The starting design was a 66-residue minibinder that could not be placed with any confidence on its target, a DUF4262 domain-containing protein from Pseudomonadota. All structures and binding changes described here came from computational assessment of predicted interfaces, and none was measured.

Target sequence: MAISKEQRRENDERVKADIAEYGCHVISVFDPEGKEPTFSYSVGIQESCGAPEAIVIGVRPELGHAMINEYKDQVRRNGRFARGVLYSGFLEGFSIYVEPAKPSRLTEYTLGCDRHYKGKSYEVVQLIYPTTSGIWPWQAGASEWFKTNQRMLGRVRPNRP

Starting binder sequence: KKPRFVITFSQNKTFSSKELMKLFLEEEEFFEDKPPSGLERILEALKEFGSGNFTIHIIEYDDDFE

This is the structural model for those sequences.
Amino acid sequence: MAISKEQRRENDERVKADIAEYGCHVISVFDPEGKEPTFSYSVGIQESCGAPEAIVIGVRPELGHAMINEYKDQVRRNGRFARGVLYSGFLEGFSIYVEPAKPSRLTEYTLGCDRHYKGKSYEVVQLIYPTTSGIWPWQAGASEWFKTNQRMLGRVRPNRP
Amino acid sequence: KKPRFVITFSQNKTFSSKELMKLFLEEEEFFEDKPPSGLERILEALKEFGSGNFTIHIIEYDDDFE
């Protein structure tokens, strides 16, 4: 089912208004059959802040909305994130990685950015979170659900501490 | 080719550390091989945040630009 031209126009105006007033717009995508993981991503952080857009995969839209807005706020305060570094402030008591996503793996994900930037290039980073037990998706202790639910979009290798 | 369900929250919506931890702990429960359906996730959002704090619409992206 395709949306109407009117609905597309309203969505475009909402995106522009959010970027102008708040520095970004956040889109969360569900699969109603539950076969694909839920994901959330920003539109406009590169335009407003000069930093990559953010995506988070496998969390509820509420959590994705909060994490992406925290990313934007931290970018505004501290500038760009470095890969392979653990950052705090997103989830109390837990750290995250912020890792570049490969453009070839963004097909079917950041479609709202494709529409907003209209052929201009943009960068995306993935916000990567552990389980509450501190297990990362690439670790042997991660359940099969957690590994598939938080699909890696970039090169993320567990570096030795 | 399935339609995509999209949800957006009002950008002035914020969550406290306590709220975020509650949501994160609830996500851990979903890590145990029993994912809720997309409809259940939509209903949870409506229950928790009310209809005035977000929009839900269906987007199908075959061609991103007109």
């Amino acid at each position: 089912m395709a949306i109407s031209k009117e609905q597309r126009r309203e969505n475009d105006e909402r995106v522009k208004a959010d970027i102008a007033e708040y520095g970004c717009h956040v889109i969360s995508v569900f699969d109603p059959e539950g076969k694909e993981p839920t994901f959330s991503y920003s539109v406009g952080i590169q335009e407003s802040c000069g930093a990559p857009e953010a995506i988070v995969i496998g969390v509820r839209p509420e959590l994705g909305h909060a994490m992406i807005n925290e990313y934007k706020d931290q970018v505004r305060r501290n500038g760009r994130f470095a890969r392979g570094v653990l950052y705090s402030g997103f989830l109390e008591g837990f750290s995250i990685y912020v890792e570049p996503a490969k453009p070839s793996r963004l097909t079917e994900y950041t479609l709202g950015c494709d529409r907003h930037y209209k052929g201009k290039s943009y960068e995306v980073v993935q916000l990567i979170y552990p389980t509450t037990s501190g297990i990362w998706p690439w670790q042997a202790g991660a359940s099969e659900w957690f590994k598939t639910n938080q699909r890696m979009l970039g090169r993320v290798r567990p570096n030795r501490p | 080719k399935k339609p995509r369900f999209v949800i957006t929250f009002s950008q002035n919506k914020t969550f406290s550390s306590k709220e975020l931890m509650k949501l994160f702990l609830e996500e851990e429960e979903f890590f145990e091989d029993k994912p809720p359906s997309g409809l259940e996730r939509i209903l949870e959002a409506l229950k928790e945040f009310g209809s005035g704090n977000f929009t839900i619409h269906i987007i199908e992206y075959d061609d991103d630009f007109e």

Each step made edits to the parent sequence, meaning the best binder up to that point, and was judged against it.

Step 1 combined Ser10Asn with Glu60Lys and was predicted to strengthen binding. The binder now had a defined position, with Asn10 grazing target His65 and Lys60 grazing target Met1. Such faint loop contacts did not explain the gain. Both edits were carried forward.

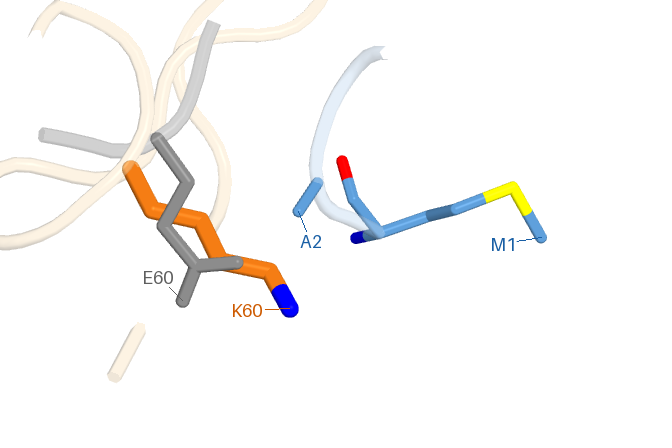
Glu60Lys near target Met1 and Ala2, with the old side chain in gray, the new one in orange and target residues in blue. Here and below, any dashes link polar atoms that lie close in one sampled model; some don't hold up in repeat predictions, and the text doesn't count them.

In step 2, Asn12Gln and Glu28Leu came out behind in the prediction. In the parent's loops, Asn12 had rested on target Tyr22, and Glu28 on target Thr131 and Thr132. The variant could not be placed reliably. A longer amide or an added hydrophobic group may have fitted these partly polar spots less well, and neither edit was kept.

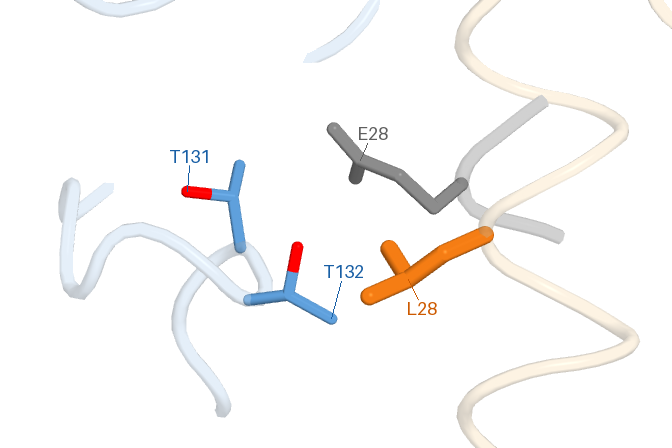
Glu28Leu beside target Thr131 and Thr132.

Step 3, Thr8Val with Asp33Tyr, underperformed in silico and was dropped. Thr8, on the binder's first strand, had hydrogen-bonded to target Arg14 and lain against target His25, while Asp33 only skimmed target Trp145. No dependable complex emerged. Valine has threonine's shape without its hydroxyl, so losing that bond was a plausible cause, though not an isolated one.

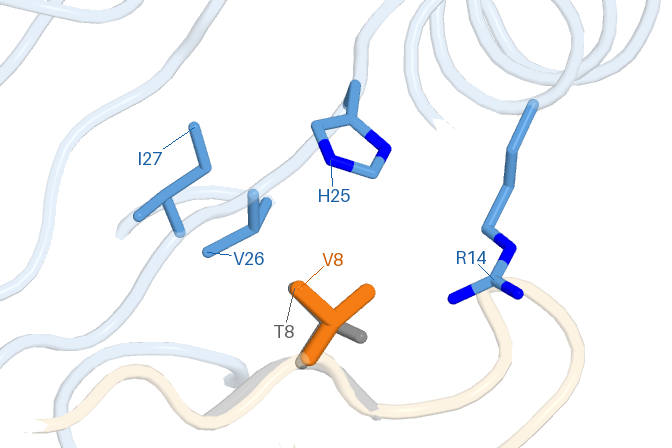
Thr8Val with target Arg14, His25, Val26 and Ile27.

Step 4 introduced Phe5Gly, Glu28Ser, Phe31Ser and Lys34Phe, and the result was predicted to bind far more tightly. Gly5 gave up packing against target Phe30 and Pro32 but kept the first strand's backbone hydrogen bond to that phenylalanine. Ser28 let go of target Thr131 and Thr132, and Ser31 of target Tyr129 and Phe146. Ser31 and Phe34 only brushed target Trp145.

The binder also shifted. Its Leu20 and Met21 reached target Leu63 and Leu91, and its Glu27 formed a salt bridge with target Arg60, while contacts made by binder Pro35, Asp64 and Phe65 were lost. Removing bulk may have let the first helix settle onto the target. All four edits entered the parent sequence.

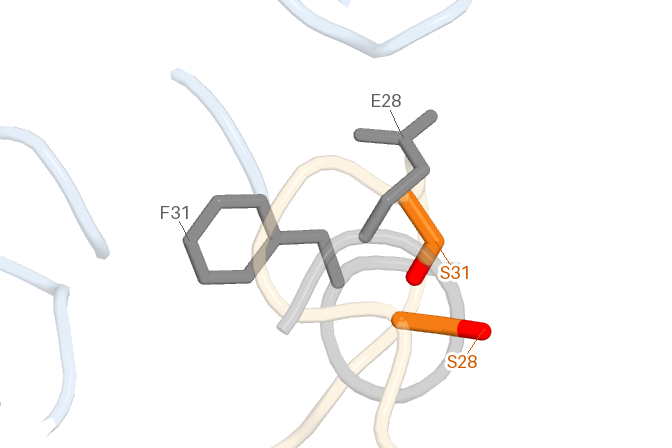
Phe31Ser and Glu28Ser, with the old binder superimposed on the new pose.

Step 5 brought Arg4Asn, Val6Ala, Phe9Ser and Ser31Pro, which were expected to reduce affinity sharply. On the first strand, Arg4 had lain against target Val29 and Leu111, and Phe9 against target Pro61, Glu62 and His65; the other two sites made little contact. Trimming this strand probably removed useful surface, although the variant gave no trustworthy arrangement to inspect. The parent sequence stood.

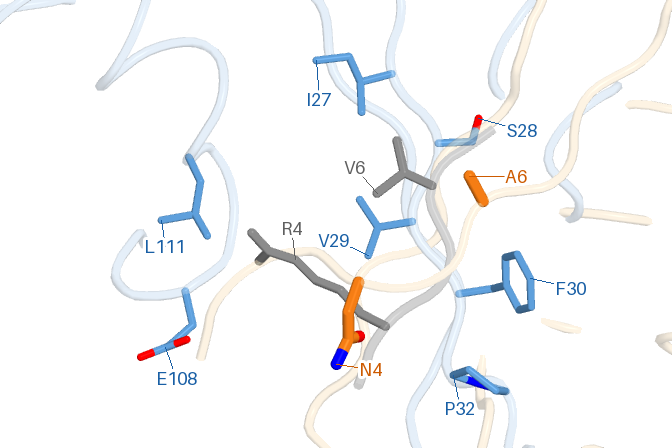
Arg4Asn and Val6Ala, overlaid on the earlier pose, near target Ile27, Ser28, Val29, Phe30 and Leu111.

With Pro3Tyr, Phe15Glu, Pro36Arg and Leu46Arg, step 6 came out far behind in the prediction and was discarded. Phe15 had covered target Glu62 and His65, and Pro36 had leaned on target Glu36 and Pro37, whereas Pro3 and Leu46 were peripheral. The binder's placement became uncertain. A new carboxylate facing target Glu62 could have been repelled, and replacing prolines may have loosened the loops.

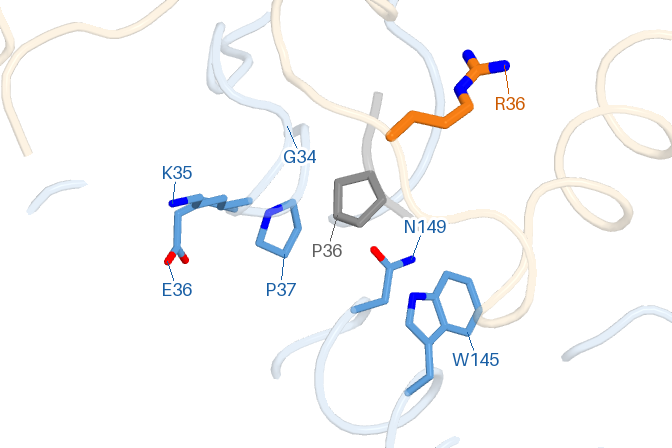
Pro36Arg, overlaid on the earlier pose, near target Gly34, Lys35, Glu36 and Pro37.

Ser31Tyr, Glu32Lys, Phe65Leu and Glu66Asp, made in step 7, were predicted to weaken binding greatly. Tyr31 gained packing on target Trp145 and Lys32 stayed marginal, but the binder's tail largely disengaged. Phe65 had engaged target Ile3, Gln7 and Asn11, and Glu66 had hydrogen-bonded to target Tyr41; their smaller replacements made only glancing contacts around target Arg115. Binder Leu39 also lost its hold on target Phe30 and Pro32, and binder Glu44 replaced Glu27 as the partner of target Arg60. Nothing was retained.

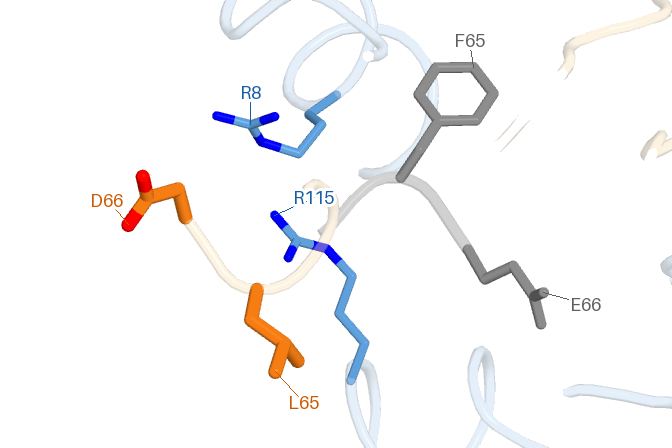
Glu66Asp and Phe65Leu near target Arg8 and Arg115, with the old binder superimposed on the new pose.

Step 8 carried Gln11Met, Glu32Gln, Leu39Ile and Ile56Thr and underperformed heavily in silico, leaving the parent sequence unchanged. Gln11 had hydrogen-bonded to target Asn69 and the backbone of target Cys24, a role that suits methionine poorly. Leu39 and Ile56 had both pressed on target Phe30, while Glu32 was barely involved. With no convincing complex for the variant, polar and hydrophobic losses both remained possible causes.

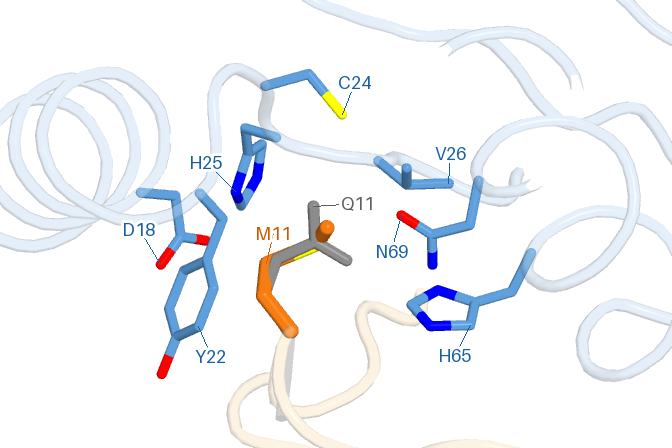
Gln11Met among target Asp18, Tyr22, Cys24 and Asn69.

Step 9 made Ser17Lys, Phe24Tyr, Asp62Ile and Glu66Ser, a set expected to enhance affinity. On the first helix, Phe24 had touched target Leu63 and Leu91. Tyr24 lay against target Leu91, Phe94 and Thr132 and hydrogen-bonded to the backbone of target Pro130 and Thr131. A ring tipped with a hydroxyl seemed well suited to a hydrophobic patch edged by exposed backbone.

In the tail, Ile62 met target Glu108 where aspartate had made no lasting contact. Ser66 rested on target Val29 and bonded to target Tyr41 through its own backbone. Lys17 gave up serine's hydrogen bond to target Glu92. No edit could be credited alone, and all four were carried forward.

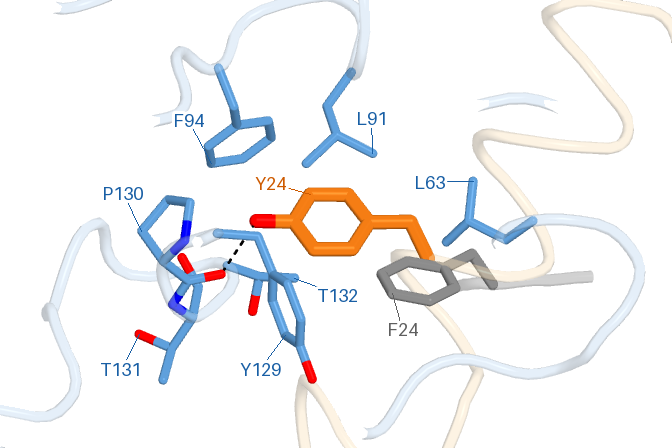
Phe24Tyr with target Leu63, Leu91, Phe94, Pro130, Thr131 and Thr132.

The Phe30Tyr and Ile58Val variant of step 10 was predicted to bind much more weakly and was set aside. Either ring at binder position 30 only grazed target Trp145. On the second strand, Ile58 had contacted target Phe30 and Pro32, but valine scarcely reached the proline. Thinner hydrophobic packing may have contributed, though the loss was large for so small a change.

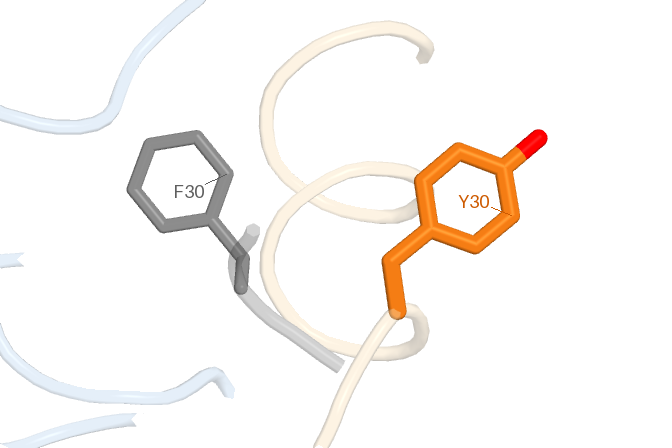
Phe30Tyr in the binder, with the old binder superimposed on the new pose.

In step 11, Phe15His, Tyr24Trp, Glu27Trp and Phe65Leu came out far behind in the prediction and were not adopted. The variant had no well-defined position. Tryptophan could reproduce neither the hydroxyl bonds of Tyr24 nor the salt bridge from Glu27 to target Arg60, and may have crowded the interface. The other edits replaced rings that had rested on target Glu62 and His65, and on target Ile3 and Asn11.

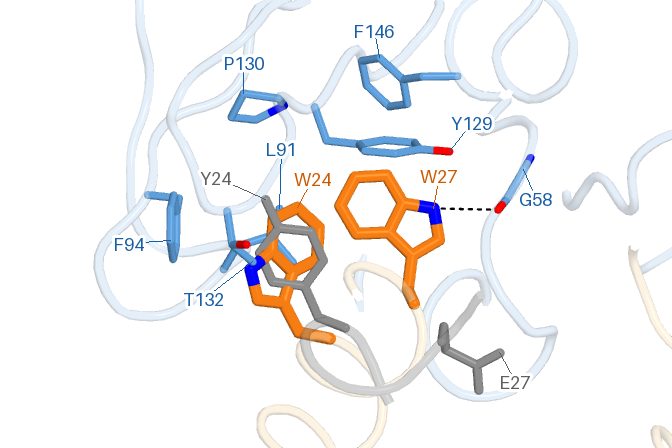
Tyr24Trp and Glu27Trp near target Leu91, Phe94, Tyr129, Pro130, Thr132 and Phe146.

Step 12 paired Phe9Leu with Glu27Ile and was expected to reduce affinity substantially. Leu9 kept target Glu62 and His65 but no longer reached target Pro61. Ile27 exchanged the salt bridge to target Arg60 for packing against target Val59, Tyr129, Trp145 and Phe146. The new hydrophobic contact apparently did not repay these losses, and both edits were dropped.

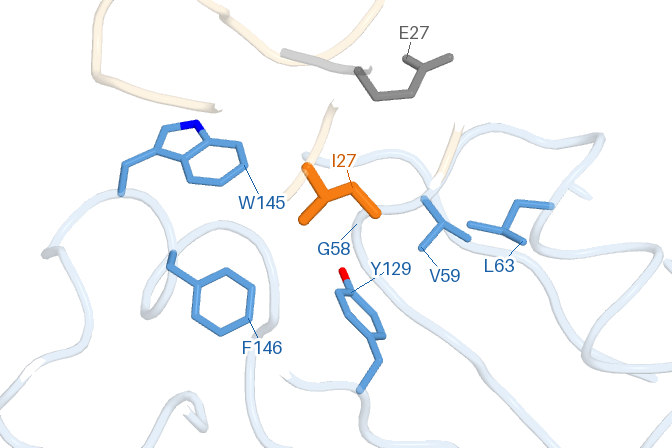
Glu27Ile near target Val59, Tyr129, Trp145 and Phe146, with the old binder superimposed on the new pose.

Arg4Tyr, Phe9Lys, Leu23Lys and Glu29Pro made up step 13, which underperformed by a wide margin in silico and was discarded. Arg4 had stretched across target Val29 and Phe39 and bonded to the backbone of target Glu108. No reliable placement remained. Losing that reach, removing the Phe9 ring, or putting a positive charge where Leu23 had met target Arg60 could each have contributed. Glu29 had made little contact.

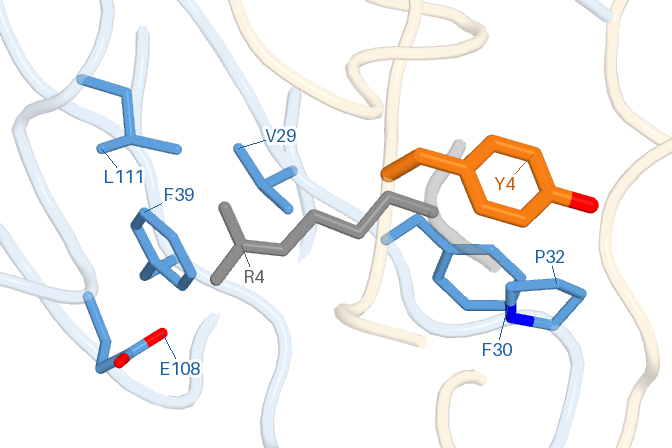
Arg4Tyr with target Val29, Phe39, Glu108 and Leu111.

In step 14, Asn12Gly and Met21Arg were predicted to weaken binding markedly. Gly12 lost most of the contact with target Tyr22 and may have made its loop more flexible. Arg21 replaced packing on target Glu92 with a hydrogen bond to its backbone, forming no salt bridge despite the opposite charges. Binder Thr8, His57 and Ser66 also lost contacts. The parent sequence was kept.

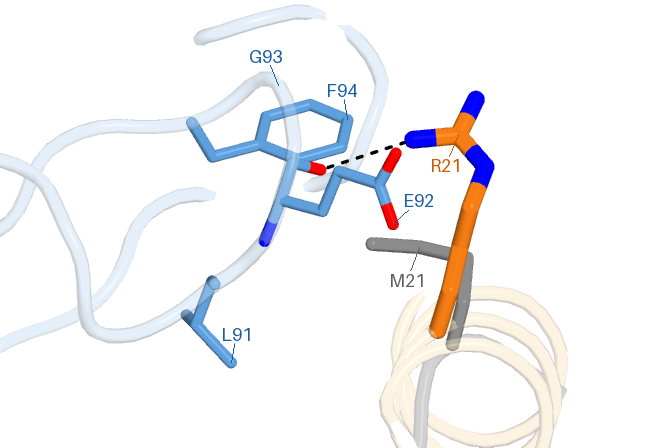
Met21Arg beside target Leu91, Glu92, Gly93 and Phe94.

Step 15, with Lys17Glu, Leu46Ile, Phe49His and Phe65Ile, was predicted to bind far more weakly and went no further. Glu17 bonded to the backbone of target Glu92 but brought like charges together. On the second helix, Ile46 lost the backbone hydrogen bond to target Glu62, and His49 stayed peripheral. Ile65 came away from target Ile3 and Asn11, and binder Glu27 lost its salt bridge.

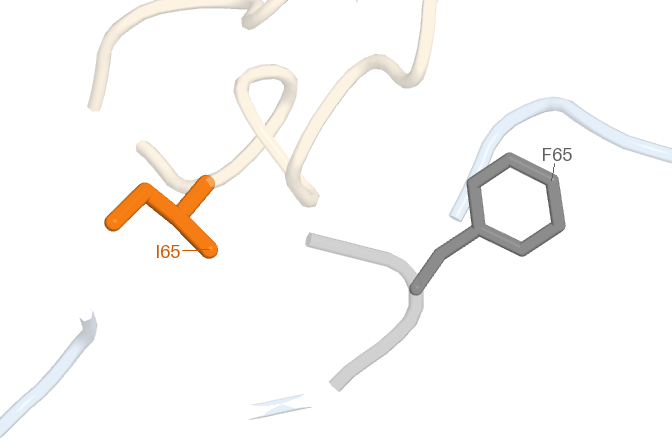
Phe65Ile, with the old binder superimposed on the new pose.

Step 16 applied Val6Ala, Leu25Phe, Leu39Phe and Phe65Ala, and came out a long way behind in the prediction. Ala6 remained marginal, and Phe25 added contact with target Phe94. Binder Phe39, perhaps too bulky, lost leucine's close packing on target Phe30 and Pro32 and the backbone bond to that proline. Ala65 no longer reached target Ile3 or Asn11. None of these edits was kept.

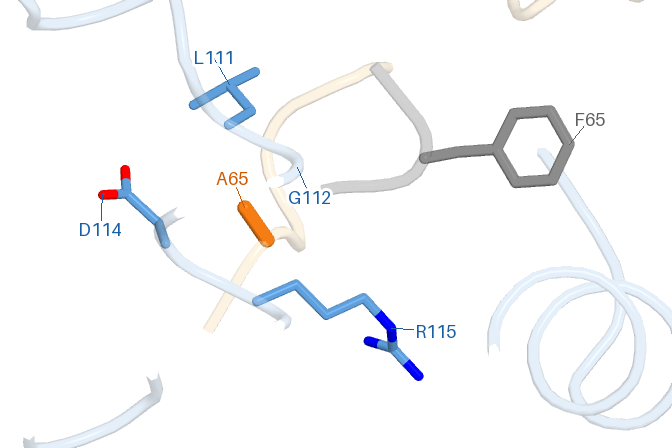
Phe65Ala near target Leu111, Gly112, Asp114 and Arg115, with the old binder superimposed on the new pose.

Leu23Met and His57Arg, in step 17, were expected to reduce affinity and were not carried forward. Met23 kept leucine's contacts with target Arg60 and Glu62 and added target Leu63, while Arg57 loosened the packing on target Ile3. Binder Glu27 again lost its salt bridge, which may have outweighed the added contact.

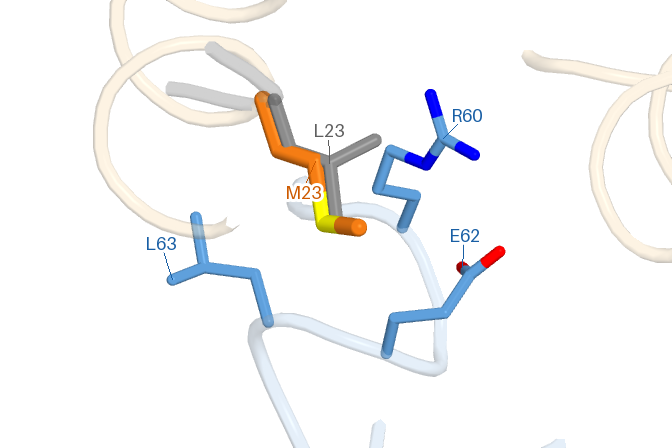
Leu23Met with target Arg60, Glu62 and Leu63.

The best design overall was the one from step 9, which accumulated the edits of steps 1, 4 and 9. It had a confidently modelled interface and was predicted to bind far more tightly than the start.

Final binder sequence: KKPRGVITFNQNKTFSKKELMKLYLEESEFSEDFPPSGLERILEALKEFGSGNFTIHIIKYIDDFS

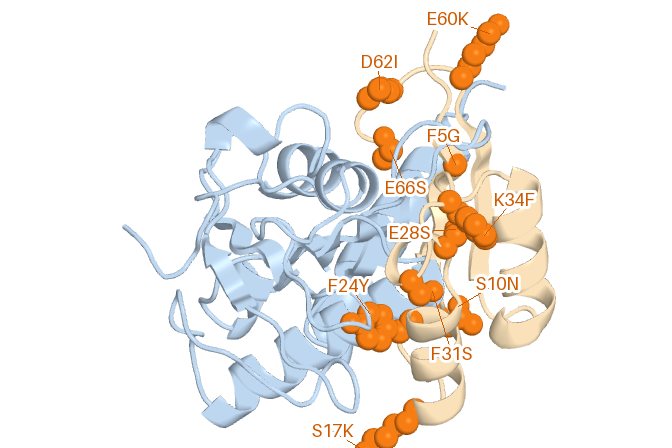
The whole final complex, with the target in pale blue, the binder in pale orange and side chains that differ from the start as orange spheres.

The predictions favored a binder whose first strand paired with the target's, through backbone bonds from Gly5 and Ile7 to target Phe30 and Ser28. Aliphatic side chains at binder positions 7, 39, 42, 56 and 58 gathered around target Phe30. Aromatic rings were preferred at positions 9 and 15, against the target helix bearing Glu62 and His65, and at position 65, against target Ile3 and Asn11. Tyrosine at position 24 offered both packing near target Leu91 and hydrogen bonds to the nearby backbone.

The favored polar groups had specific partners: Arg4 with the backbone of target Glu108, Gln11 with target Cys24 and Asn69, Glu27 with target Arg60, and the acidic Asp63 and Asp64 with the target's Arg8 and Arg115 patch. Small residues at binder positions 5, 28 and 31 accompanied the largest predicted gain.

Because edits always came in groups, these preferences remained inferences. The predictions argued against replacing the binder's Phe9, Phe15 or Phe65, reshaping Leu39, shortening Ile58, placing acids beside target Glu62 or Glu92, and trading the Glu27 salt bridge for extra hydrophobic contact.